Molecular recognition of the sensor histidine kinase TmoS by a minibinder

The surface that the binder covers on TmoS, a sensor histidine kinase from Planctomycetia, centres on a helix rich in aromatic and aliphatic side chains. Polar loops and the end of another helix lie around it. The binder, a helical protein of 90 residues, meets this surface mainly with its second and third helices. All structures and binding effects described here are computed, and none is measured.

Target sequence, possibly a single domain of the protein: MSAIDLPMIKLPAPAPKSRRAKHEVLWVDDDPNLTAAYARRLLRRSFHVTPASDGMQGYWLTLMNRPDVIVTDLRMPRWEGQDLLECLQENQATAGIPTIVLSGYANQAKGYGLAAKNVVAVLQKPVDFKVLEAVLRRCVS

Starting binder sequence: MERLRKALRELQEVYDEIERKLNSGKKFSEEEVQRMFRKFFEAYHRFSAEARKARAIAYTEEVRRAEKRAFEILVGSYGLYEDWKRKAAQ

Every change is made in the binder. Each design is built from and compared with the parent, meaning the best design up to that point.

1. The changes are R to K at position 52 and S to R at position 77. Against the target, this variant is predicted to perform far worse than the parent, and it has no reliable bound pose. In the parent, R52 on helix 2 only grazes target Q92, while S77 on helix 3 hydrogen-bonds to target W60. Arginine may be too long for the space beside that ring, although the two changes cannot be judged separately.

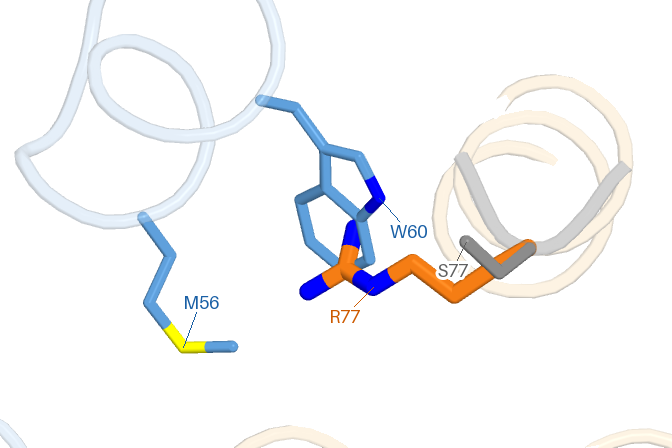
S to R at position 77, overlaid on the parent's pose near target M56 and W60, with the old side chain gray, the new one orange and target residues blue. The close-ups each come from a single predicted structure, whose polar contacts are dashed; the text follows the consensus of the predictions, so the two can differ.

2. The mutant with F to I at position 41, on helix 2, looks like a large step backward in the prediction. The parent's F41 rests against target Y59, W60 and L63, whereas the mutant finds no dependable placement. Isoleucine is also hydrophobic, so the site probably needs the reach and flat face of the ring.

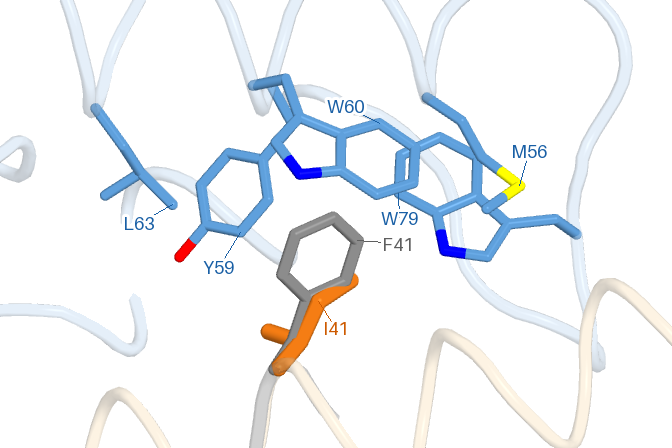
F to I at position 41, overlaid on the parent's pose, with target M56, Y59, W60, L63 and W79.

3. The variant with R to K at position 69 and F to K at position 71, both on helix 3, is a stronger predicted binder and becomes the parent. R69 and F71 touch target I4 and M64 respectively, but neither lysine keeps a steady contact. The pose shifts: binder Q34 leaves target W79 to lie against target R78 and hydrogen-bond to its backbone, and binder R38 forms a salt bridge with target D83. The gain may come from this repositioning.

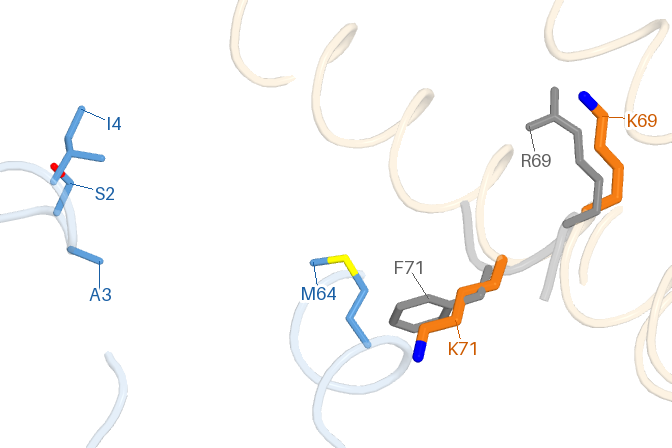
R to K at position 69 and F to K at position 71, with target S2, A3, I4 and M64.

4. When R to L at position 52 and Y to V at position 78 are introduced, the predicted complex is much weaker, with no trustworthy pose. In the parent, R52 hydrogen-bonds to target Q92, and Y78 on helix 3 hydrogen-bonds to target Q57 while lying against W60 and M64. Neither new side chain can make such bonds, and valine covers much less surface. Either change could be responsible.

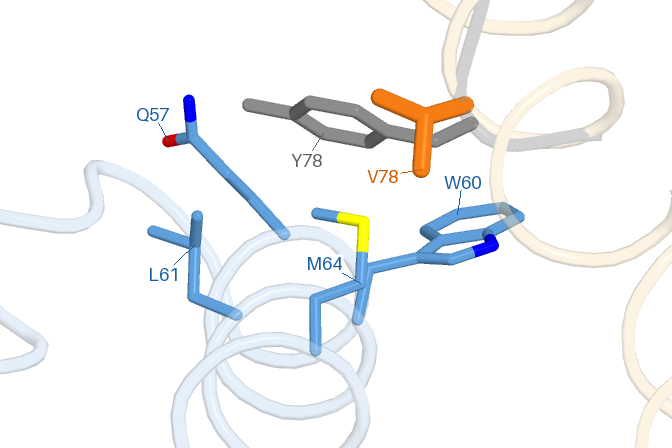
Y to V at position 78, overlaid on the parent's pose, with target Q57, W60, L61 and M64.

5. The change is F to V at position 37, on helix 2. This variant is predicted to outperform the parent and takes its place. Valine touches target M56 and W60 just as phenylalanine does, so the smaller group seems sufficient and may fit more easily. Elsewhere, binder Q34 stops packing against target R78, and binder R38 loses its salt bridge to target D83. The contacts alone do not explain the gain.

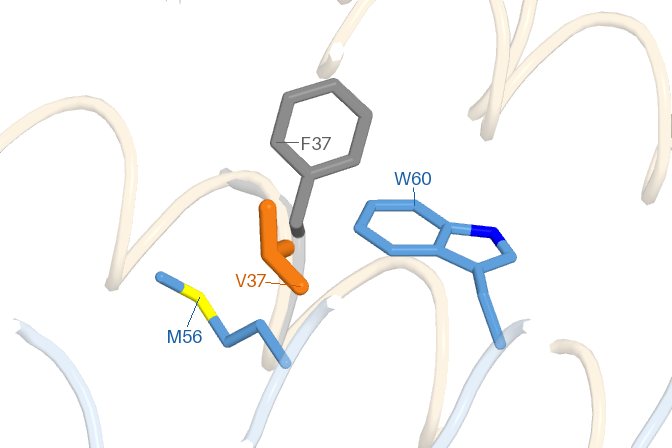
F to V at position 37, with the old binder overlaid on the new pose beside target M56 and W60.

6. With Q to G at position 34 and Y to V at position 44, both on helix 2, the mutant looks like an improvement in the model and is carried forward. Q34 lies against target M56, whereas glycine only brushes target W79 and E80. Valine keeps the tyrosine's contact with target L63. Binder F40 now reaches target W60 and binder F41 reaches M56, while binder E31 comes near the like-charged target E80. Binder L74 leaves target W60, and binder K71 loses a marginal contact with M64. Together, the smaller residues may let helix 2 seat its aromatic rings better.

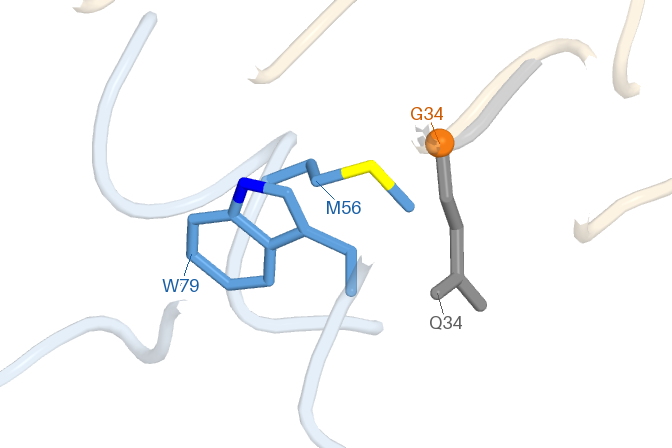
Q to G at position 34, with the old binder overlaid on the new pose beside target M56 and W79.

7. The variant with Y to Q at position 78 is a far weaker predicted binder than the parent. Y78 hydrogen-bonds to target Q57 and spreads over W60, L61 and M64, but with glutamine no convincing pose emerges. Glutamine can form hydrogen bonds, and the valine in design 4 is hydrophobic, yet neither has a ring. Broad aromatic packing is probably what this position supplies.

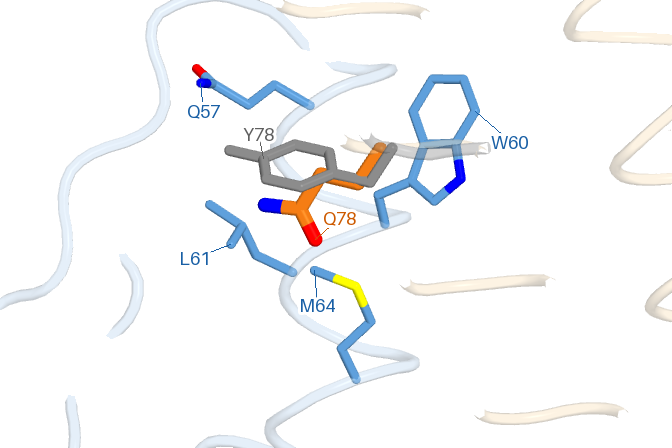
Y to Q at position 78, overlaid on the parent's pose, with target Q57, W60, L61 and M64.

8. When R to N at position 35 and R to Q at position 38 are made on helix 2, the modelled complex is much weaker. N35 still touches target E80. R38 hydrogen-bonds to the backbone of target E80, whereas Q38 bonds to W79, though both lie against E80 and Q82. The pose shifts, and binder H45 loses target C87. Removing two positive charges beside an acidic loop residue is a plausible cause.

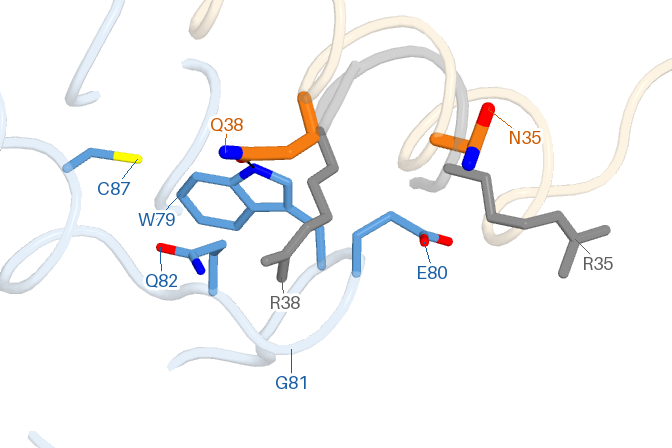
R to N at position 35 and R to Q at position 38, with target W79, E80, G81, Q82 and C87.

9. The change is E to Y at position 72, on helix 3. Against the target, the variant is expected to perform on par with the parent, which is retained. Neither side chain holds a steady target contact, so the added ring apparently has nothing to grip. Binder K71 regains its contact with target M64 to no evident benefit.

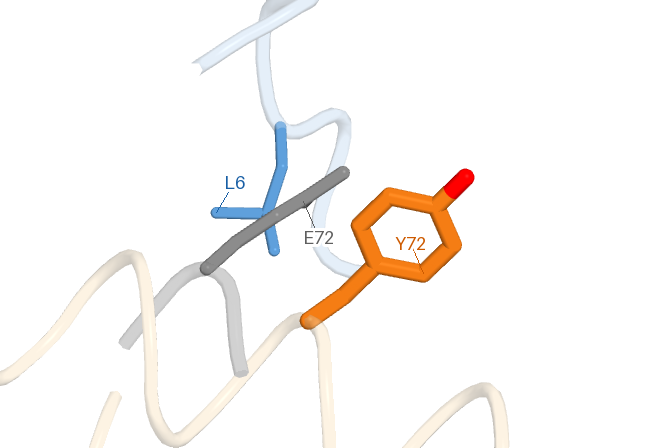
E to Y at position 72, with target L6.

10. The mutant with R to K at position 35 looks about equal to the parent in the prediction and is not kept. The pose shifts, but lysine lies against target E80 as arginine does. Both are long and positively charged, which may be all that this edge position asks.

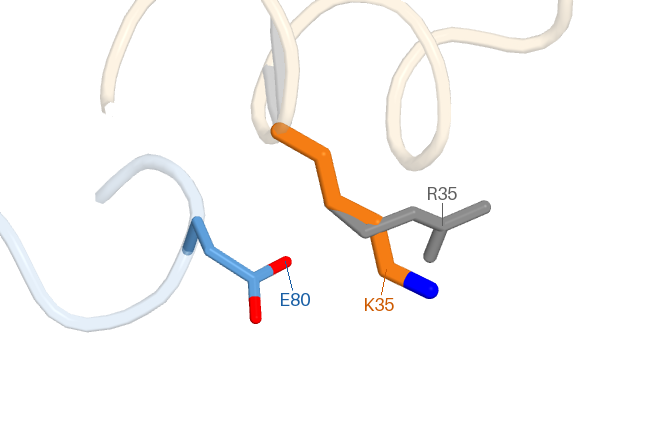
R to K at position 35, with target E80.

11. The variant with E to A at position 31 and R to F at position 52, both on helix 2, is a weaker predicted binder than the parent. Alanine removes the like-charge pairing with target E80 and scarcely touches it. Phenylalanine stays against target Q92 but lacks the arginine's hydrogen bond. Since relieving repulsion should help, the missing bond is the likelier cause, though it is not tested alone.

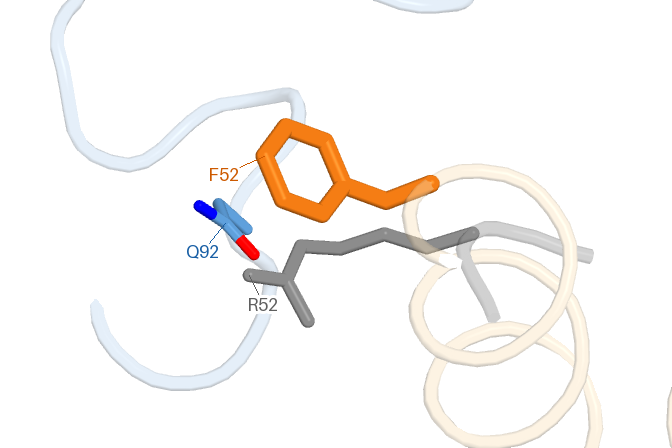
R to F at position 52, with target Q92.

12. When E to K at position 31 and R to E at position 38 are introduced, the computed complex is far weaker. K31 removes the like-charge pairing but hardly reaches target E80. E38 keeps contact with target Q82 while losing the arginine's packing and backbone hydrogen bond at E80. Binder F41 also loses target M56. As in design 8, the loop seems to prefer arginine at position 38, although both designs carry a second change.

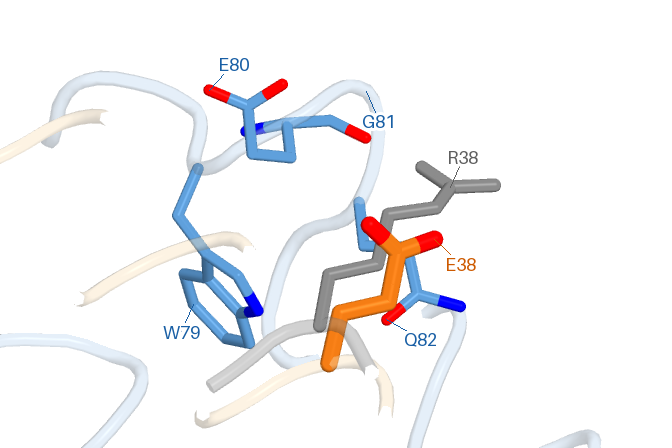
R to E at position 38, with target W79, E80, G81 and Q82.

13. The changes are F to Y at position 41 and K to W at position 68. This variant is predicted to perform far worse than the parent and yields no reliable pose. F41 sits among target M56, Y59, W60 and W79, while K68 on helix 3 has no lasting target contact. An added hydroxyl may fit poorly in that hydrophobic cluster, but the new tryptophan could also be responsible.

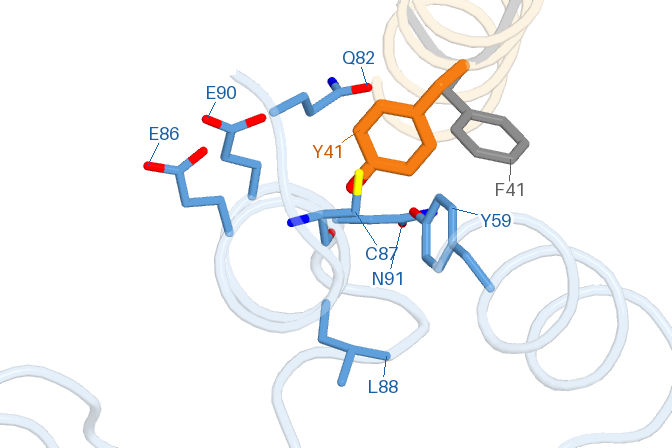
F to Y at position 41, overlaid on the parent's pose, with target residues including Y59, Q82, C87 and N91.

14. The mutant with Y to W at position 81, on helix 3, looks like a major setback in the model. Y81 hydrogen-bonds to target D54 and rests on M56 and W60, whereas the mutant cannot be placed with confidence. Tryptophan is wider and carries its hydrogen-bond donor elsewhere, so it probably cannot combine the same packing with that bond.

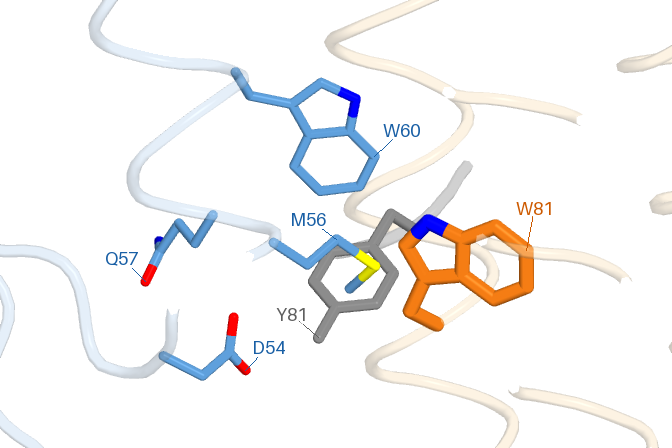
Y to W at position 81, with target D54, M56, Q57 and W60.

15. The variant with R to L at position 52 and Y to F at position 81 is a much weaker predicted binder than the parent. L52 touches target Q92 and A93 but loses the hydrogen bond to Q92. F81 keeps target W60 and loses D54 and M56. Binder R35 and V37 part from target E80 and M56 respectively. Binder H45 gains target E90, and binder L74 gains a backbone hydrogen bond to W60, evidently without compensating. Both changes remove a polar anchor, and either may matter.

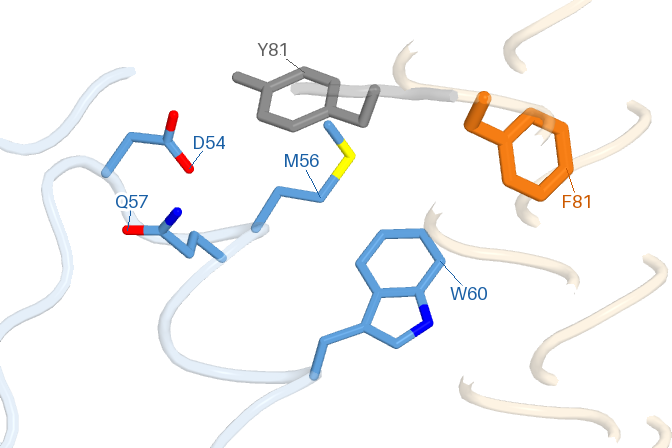
Y to F at position 81, with target D54, M56, Q57 and W60.

16. When K to L at position 71 and Y to M at position 81 are introduced, the predicted complex is far weaker and has no settled pose. The parent's K71 makes no steady target contact, while Y81 joins target D54, M56 and W60. The leucine's effect is not isolated, but every replacement tried at position 81 lacks the tyrosine hydroxyl, which suggests that the bond to D54 is important.

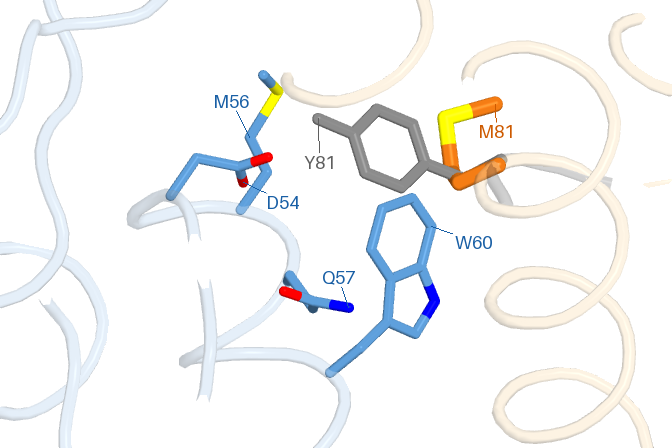
Y to M at position 81, overlaid on the parent's pose, with target D54, M56, Q57 and W60.

The best overall is design 6, which carries Q to G at position 34, F to V at position 37, Y to V at position 44, R to K at position 69 and F to K at position 71. It is predicted to bind far better than the starting binder, and its interface is modelled with confidence.

Final binder sequence: MERLRKALRELQEVYDEIERKLNSGKKFSEEEVGRMVRKFFEAVHRFSAEARKARAIAYTEEVRRAEKKAKEILVGSYGLYEDWKRKAAQ

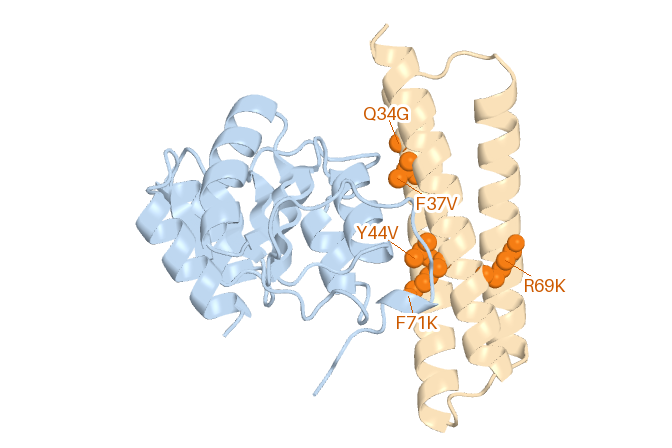
The whole final complex, with the target pale blue, the binder pale orange and the side chains that differ from the start as orange spheres.

The predictions favor a binder that surrounds target W60 and its neighbours with specific aromatic rings: phenylalanine at position 41, tyrosine at 78 bonded to target Q57, and tyrosine at 81 bonded to target D54. These positions have the firmest support, since a single change at each is predicted to be very costly. Around them, the best design uses small residues, with glycine at 34, valine at 37 and 44, and serine at 77 bonded to target W60. Of these, only the valine at 37 is tested alone.

At the rim, the predictions favor arginine at position 38 for the backbone of target E80, arginine at 52 for target Q92, and arginine or lysine at 35, though the evidence for 38 and 52 comes from paired changes. Binder H45, E82 and K85 add polar contacts with target Y59, Q57 and D54 respectively, but remain untested. The predictions discourage replacing the three key rings, even with other hydrophobic groups, removing positive charge beside target E80, and probably adding bulk at position 77.